Designing a minibinder against a flavin reductase-like protein

A surface made largely of loops, with acidic and basic side chains scattered among small nonpolar ones, poses an awkward chemical problem. A binder must bury what nonpolar area it can while compensating each polar group that it strips of water. This was the problem set for a 63-residue helical minibinder by a flavin reductase like domain-containing protein from Alphaproteobacteria.

The target sequence was: MEFDLPSLNNKDRYKLLTSTIIPRPIALVSTIDEDGTLNCAPYSFFNAFSEDPPVCVLGIQRRPDLKPKDTSRLIRDGGEFVVNLVDMRIAEGMNISAIDFDPEIDEFDLAGFTPVASRKVAPPRIGEAPVAFECRRTVTLQLSAERDLVVGEILHMHAREGLIDPETLYLDRDQYDVVGRLYADLYAPLRDVFQLKRWEPDDYLAAHGLDAAGRPIDNDKT

The starting binder was: DDEEFMERFVDLGAAISRRHRRDGGSIEELREYLTRFVRRAFRMYGIDDEALVQRIIERALAQ

Folding the sequences together gives this model.
């Protein structure tokens, strides 16, 4: 079956993209406005895109009413934000933060989140989050009237105590019950992992009876 | 350092305080809110120092 995406409306494009590109990592973004109001909202158009420089990218919506206090405006215009990653412990609070409350509502308090001061940026991190990245916006690309891409340089990282081995920097998978976004209101934890061996070329060829051209070796004389 | 990190809490508290006062909120309600969040955040860092909590709050309110 085939779909001509340019001929579809935005709702149908969104449906096809968000139901097939799964699981998506979740950026629960926290911000503070000029008046001191705390905001947070989840974004699932998100990933890490470079280690040098260390960056993440968000796909954010442009609000039609151009309200100055929403999280998307604060990411784009304020230039500083915190990406809080989402595990099972904070998934319900994240879902509460996604509700489109009036701007005067304290989403941190309703979600049960503790604002914790960041080291390098003005917005707080969510203390309950397993991992937090303190970000500065470096690039904004307008894709359309309704969507921007924002590149955030990652200036500082927080991790829950015991989550990362301080000597090896490897993550303890048993303590990181991370949540991915599926379509609609569905989410999934990362479970039932499996391993695929990453072969060196010569090792693969030898183990599978292949010559340097990747062709079967004649086994008549072993 | 620790002093630079504590100044971040003062700055966050001061920003929150500007909003509360503009909305006509009471100083006592603001003090209670700031105390609750600073204490909770300190517990997450394993810091048990109520005198430091109160110094941060007083400095934030003085902004």
């Amino acid at each position: 079956m085939e779909f001509d995406l340019p001929s579809l409306n935005n709702k149908d494009r969104y449906k096809l993209l968000t139901s097939t590109i799964i699981p998506r990592p979740i950026a629960l973004v926290s911000t503070i406005d000029e008046d001191g109001t705390l905001n947070c909202a989840p974004y699932s158009f998100f990933n890490a895109f470079s280690e040098d420089p260390p960056v993440c990218v968000l796909g954010i919506q442009r609000r039609p009413d151009l309200k100055p206090k929403d999280t998307s405006r604060l990411i784009r215009d304020g230039g500083e934000f915190v990406v809080n990653l989402v595990d099972m412990r904070i998934a319900e609070g994240m879902n509460i933060s996604a509700i489109d409350f009036d701007p005067e509502i304290d989403e941190f308090d309703l979600a049960g989140f503790t604002p914790v001061a960041s080291r390098k940026v003005a917005p707080p991190r969510i203390g309950e989050a397993p991992v937090a990245f303190e970000c500065r916006r470096t690039v904004t690309l307008q894709l359309s009237a309704e969507r921007d891409l924002v590149v955030g340089e990652i200036l500082h990282m927080h991790a829950r105590e015991g989550l990362i081995d301080p000597e090896t920097l490897y993550l303890d998978r048993d303590q990181y019950d991370v949540v991915g976004r599926l379509y609609a209101d569905l989410y999934a934890p990362l479970r039932d992992v499996f391993q695929l061996k990453r072969w060196e070329p010569d090792d693969y060829l030898a183990a599978h009876g292949l010559d340097a051209a990747g062709r079967p070796i004649d086994n008549d004389k072993t | 350092d620790d002093e630079e990190f504590m100044e971040r809490f003062v700055d966050l508290g001061a920003a929150i305080s500007r909003r509360h006062r503009r909305d006509g909120g009471s100083i006592e309600e603001l003090r209670e809110y700031l105390t609750r969040f600073v204490r909770r955040a300190f517990r997450m860092y394993g810091i048990d120092d109520e005198a430091l909590v109160q110094r941060i709050i007083e400095r934030a309110l003085a902004q």

All structures and binding outcomes here were predicted, and none was measured. Each design was made from, and compared with, the best binder so far, called the parent.

With Arg19 to Lys, in the binder's first helix, predicted affinity fell. Lysine kept the charge but offered fewer hydrogen-bond donors. Neither binder could be placed reliably on the target, so no contact explained the drop, and the starting sequence remained the parent.

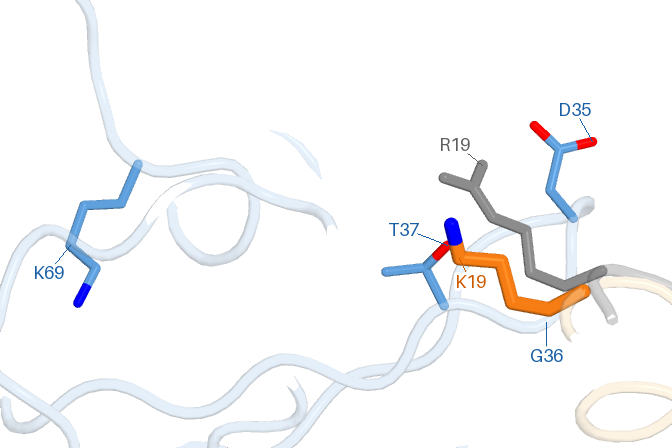
Binder Arg19 (gray) to Lys (orange), with target Asp35, Gly36, Thr37 and Lys69 in blue. Each close-up shows one of several predicted models, with close polar atoms joined by dashes; a bond that most other predictions lack is treated as absent in the text.

His20 to Ala made for a better predicted binder and became the parent. The binder now settled into a defined position, although Ala20 itself made no consistent contact. Alanine favors helices, so it may have steadied the first helix, or simply removed an obstructive ring.

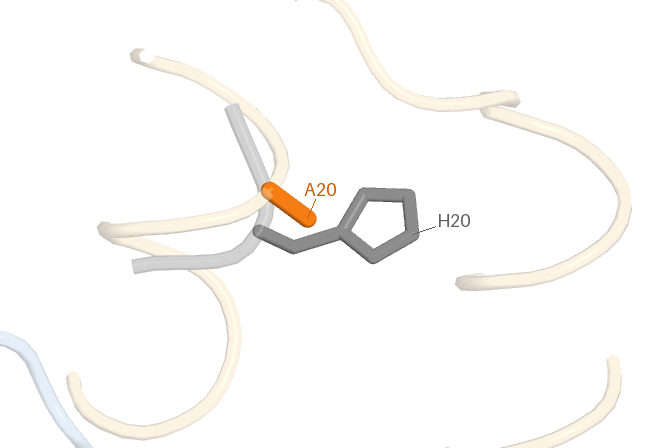
Binder His20 to Ala, with no target residue near enough to draw.

Introduced together, Arg8 to Ala, Arg19 to Lys and Met44 to Phe greatly loosened predicted binding and were discarded. In the parent, Arg8 had hydrogen-bonded to the backbone of target Ser118 and Val121, and Arg19 to target Thr37 and, backbone to backbone, Asp35. Met44, in the second helix, had rested on target Thr114, Gly127 and Glu128. The variant no longer docked convincingly. Alanine cannot replace arginine's side-chain hydrogen bonds, which made position 8 a suspect, but its effect was not isolated.

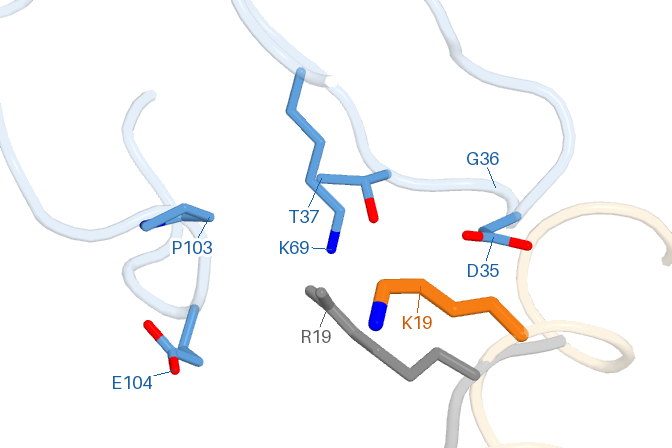
Binder Arg19 to Lys, with target Asp35, Gly36, Thr37 and Glu104.

The combination of Tyr33 to Lys, Met44 to Phe and Tyr45 to Asp improved modelled binding, and all three were carried forward. Tyr33 had hydrogen-bonded to target Asp106, whereas Lys33 found no regular partner. Phe44 kept methionine's contacts and added target Val116, which Tyr45 had previously covered, while Asp45 replaced the tyrosine's hydrogen bond to target Arg125 with a salt bridge. The pair plausibly divided the work, with a ring for the nonpolar patch and a carboxylate for the neighboring charge, though contacts along the first helix also shifted.

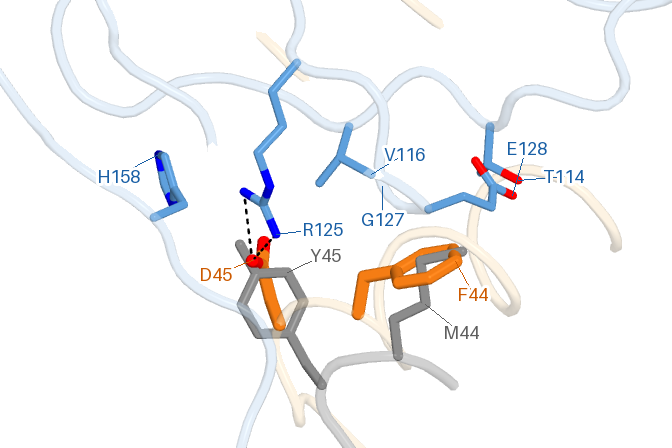
Binder Met44 to Phe and Tyr45 to Asp, with target Thr114, Val116, Arg125, Gly127 and Glu128.

For the Arg40 to Tyr design, predicted affinity fell steeply, and arginine was retained. From the second helix, Arg40 had lain against target Thr114, but with tyrosine the binder had no dependable placement. A rigid, neutral ring was probably a poor substitute for a flexible cation so near target Glu128.

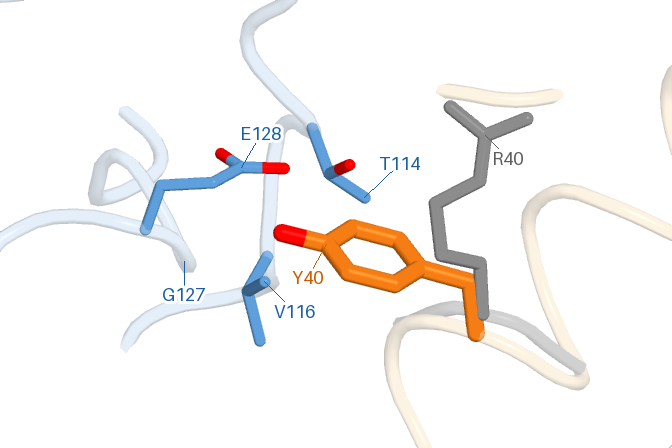
Binder Arg40 to Tyr, superimposed on the parent's pose, with target Thr114, Val116, Gly127 and Glu128.

Arg8 to Ser with Arg19 to Lys gave a worse binder in the prediction, and neither was kept. Arg8 had stretched along target Lys120 and Val121, hydrogen-bonding to the backbone of Arg119 and Val121 in that loop; serine reached only the backbone of target Ser118. Lys19 leaned on target Thr37, giving up arginine's contacts with target Glu104 and Asp106. Binder Phe5, Leu12 and Ala15 also lost packing. Shortening residue 8 again looked costly, but again it had not changed alone.

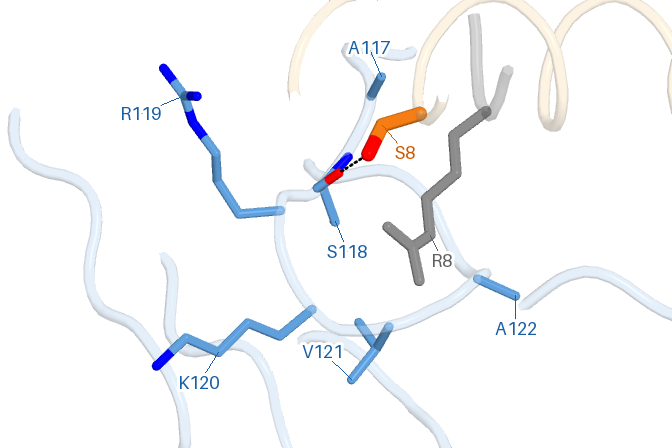
Binder Arg8 to Ser, with the target loop from Ala117 to Ala122.

Built into the parent, Phe5 to Leu tightened computed binding and was adopted. Near the start of the first helix, leucine touched target Ala117 and Arg119 just as phenylalanine had. Meanwhile binder Arg8 gained packing against target Arg119, and binder Arg19 against target Glu104. The smaller side chain may have let the helix sit more snugly.

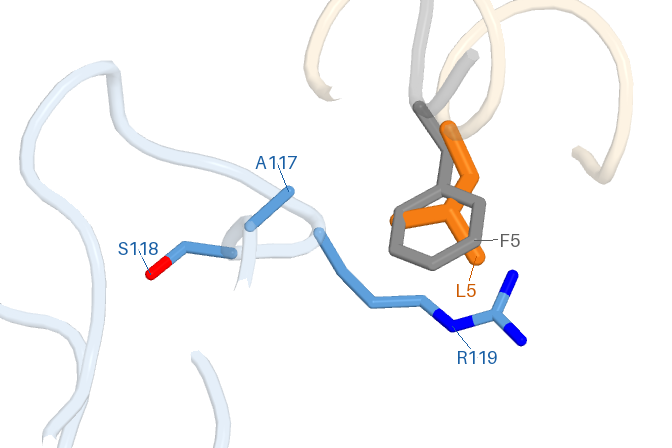
Binder Phe5 to Leu, with target Ala117, Ser118 and Arg119.

Next came Arg18 to Tyr, and predicted binding worsened. Arg18, in the first helix, had donated a hydrogen bond to the backbone of target Asp35, which tyrosine only grazed. Binder Arg8 also lost its packing on target Arg119, and binder Arg40 its salt bridge to target Glu128, so the cost may have been spread across the interface. The parent stood.

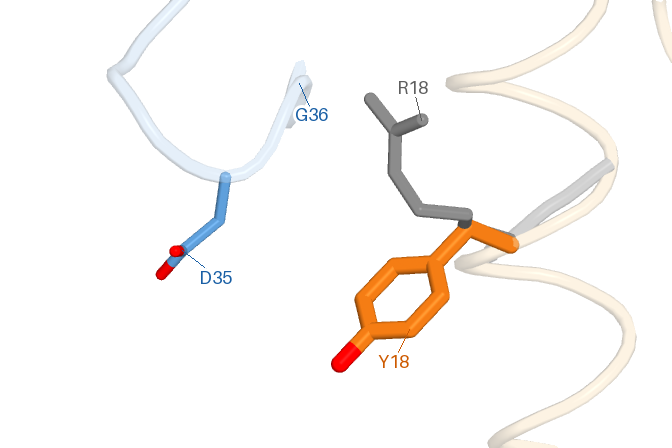
Binder Arg18 to Tyr, with target Asp35 and Gly36.

With Arg19 to Thr and Phe37 to Asp, expected affinity dropped, and both were set aside. Threonine exchanged arginine's hydrogen bonds to the backbone of target Pro103 and Glu104 for contacts with target Thr37, Leu38 and Asp106. In the second helix, Phe37 had covered target Pro115, whereas aspartate merely brushed target Thr114. Binder Lys33 gained a salt bridge to target Asp109, but binder Arg40 lost its own to target Glu128. Placing a carboxylate in a formerly nonpolar spot could have contributed to the drop.

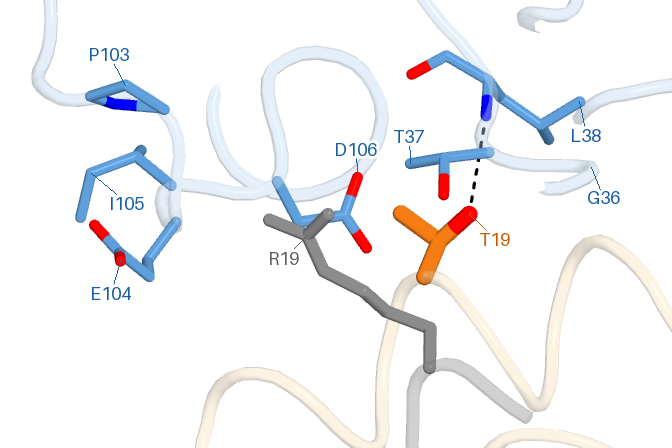
Binder Arg19 to Thr, with target Thr37, Leu38, Pro103, Glu104 and Asp106.

Arg19 to Lys with Phe37 to Leu produced a better modelled binder, the new parent. Lys19 kept a hydrogen bond to the backbone of target Glu104 and lay against target Gly36 and Thr37, while binder Arg22 gained a hydrogen bond to the backbone of target Asp35. Leu37 stayed nonpolar but only skimmed target Thr114 and Pro115. Since Lys19 had appeared in three poorer designs, once alone, either leucine supplied the gain or lysine's value depended on its surroundings.

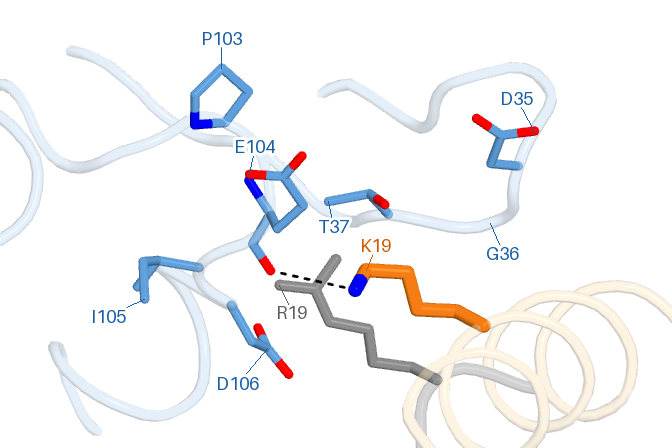
Binder Arg19 to Lys, with target Asp35, Gly36, Thr37 and Glu104.

The reversion Leu5 to Phe loosened predicted binding, so leucine stayed. Both side chains rested on target Arg119, and the contacts did not explain the difference. Still, leucine had now been preferred in two backgrounds, suggesting that its size or shape fitted better beside this loop.

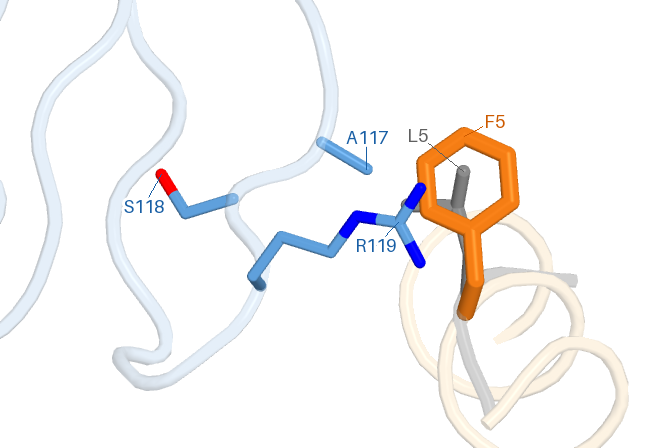
Binder Leu5 to Phe, with target Ala117, Ser118 and Arg119.

When the mutation was Phe9 to Asn, computed binding held about level, and the parent was kept. The ring had packed from the first helix onto target Ala117, which asparagine scarcely reached, and binder Leu5 lost its contact with target Arg119. Apparently this packing contributed little.

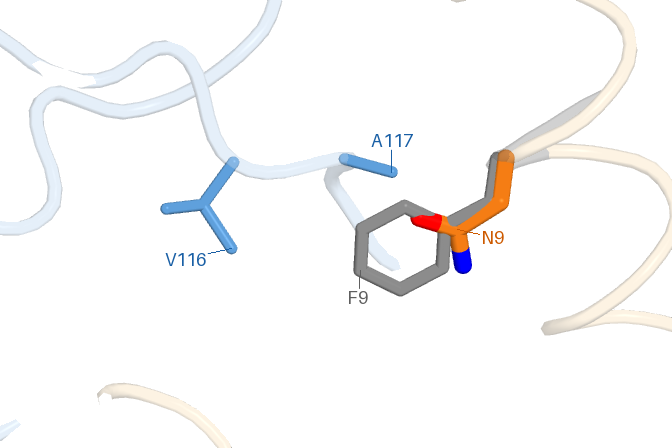
Binder Phe9 to Asn, with target Val116 and Ala117.

For Asp1 to Ser, predicted affinity stayed roughly level, and the mutation was not adopted. Asp1 had only glanced off target Arg119, whereas Ser1 hydrogen-bonded to it through its own backbone, and binder Phe9 picked up target Val116. A bond from a presumably mobile chain end may have been worth little in competition with water.

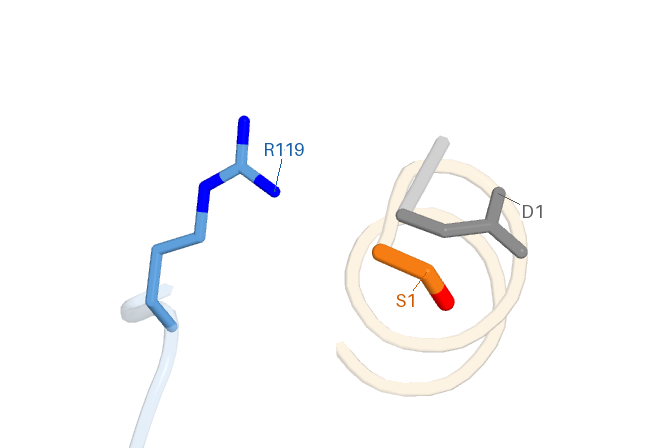
Binder Asp1 to Ser, with target Arg119.

Leu30 to Ile made for a stronger predicted binder and was carried forward. Neither side chain had a lasting contact with the target, yet binder Lys33 gained a salt bridge to target Asp109, and binder Phe9 packed on target Val116. The beta-branched isomer may have adjusted how the second helix sat. Both contacts had also appeared in designs that brought no gain, so they were at most a partial explanation.

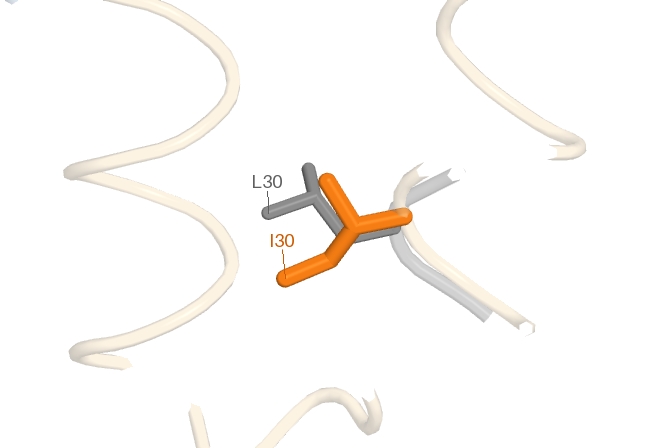
Binder Leu30 to Ile, with no target residue close enough to show.

Placed in this parent, Arg18 to His roughly preserved modelled binding and was not retained. By now Arg18 made only marginal contact with target Asp35, as did histidine. Unlike the earlier tyrosine, histidine had no hydrogen bond to displace, which may be why it was tolerated.

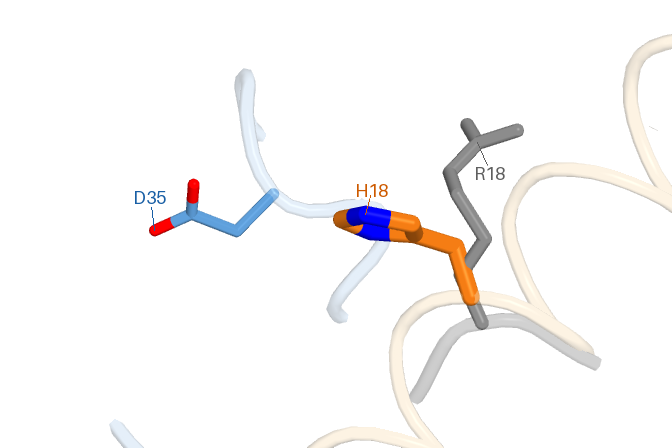
Binder Arg18 to His, with target Asp35.

In the case of Met6 to Phe, predicted binding was about the same, and methionine stayed. Neither residue engaged the target consistently from this first-helix position. Binder Phe9 lost its packing on target Val116 at no evident cost, again suggesting a minor role for that ring.

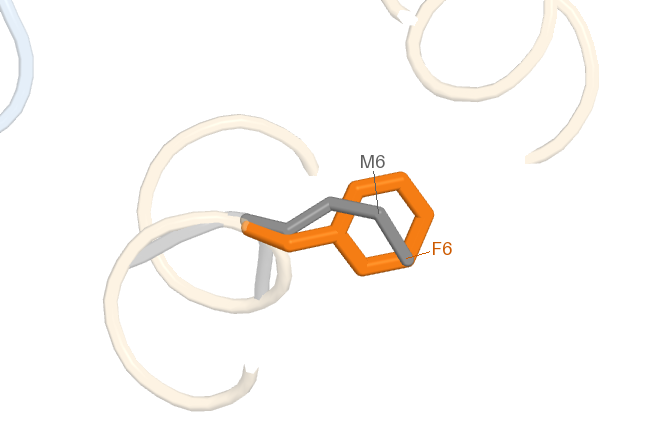
Binder Met6 to Phe, with no target residue within drawing range.

With Asp1 to Ser, now in the Ile30 background, expected affinity again stayed about level, leaving the parent in place. Aspartate had no stable contact here and serine only brushed target Arg119, consistent with a terminus at the fringe of the interface.

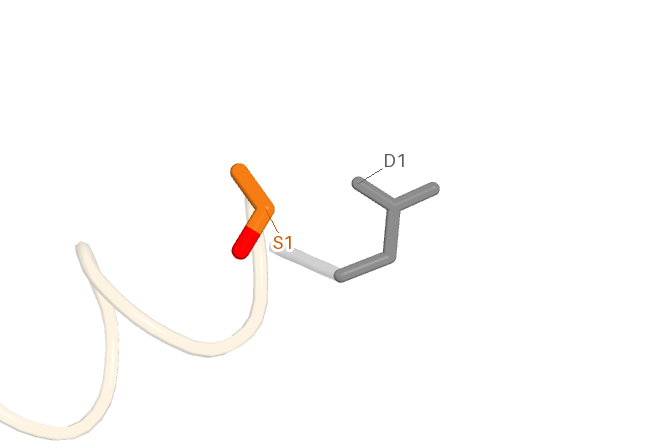
Binder Asp1 to Ser, with the parent superimposed on the new pose and no target residue near enough to draw.

The best design overall was the one that introduced Ile30, which also carried Leu5, Lys19, Ala20, Lys33, Leu37, Phe44 and Asp45. It was predicted to bind far better than the starting binder, through a confidently modelled interface.

Its sequence was: DDEELMERFVDLGAAISRKARRDGGSIEEIREKLTRLVRRAFRFDGIDDEALVQRIIERALAQ

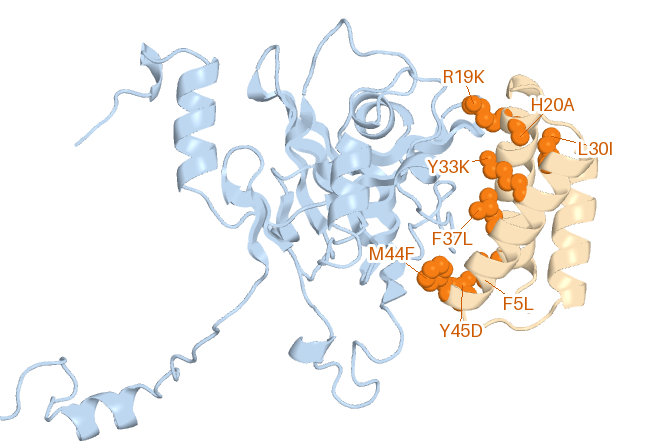
The final complex, with the target pale blue, the binder pale orange and the side chains that differ from the start as orange spheres.

The predictions favored a binder that followed the target loop from Thr114 to Glu128, pairing nonpolar packing with long polar side chains. On the binder's first helix, that meant arginine at 8 to hydrogen-bond to the loop backbone, leucine rather than phenylalanine at 5, and Leu12, never varied, against target Pro115, Ala117 and Pro124. Farther along, binder Lys19 and Arg22 reached the backbone of target Glu104 and Asp35, respectively. On the second helix, the favored arrangement set Phe44 over target Val116 amid complementary charges: binder Arg40 with target Glu128, binder Asp45 with target Arg125, and binder Lys33 with target Asp109. Of those four positions, only 40 was tested alone.

Away from direct contact, the predictions preferred alanine at binder position 20 and isoleucine at 30, and were largely indifferent to the mutations tried at 1, 6 and 9. They argued against tyrosine at 18 and especially at 40 and, less certainly because other mutations came along, against a short side chain at 8 or an acid at 37.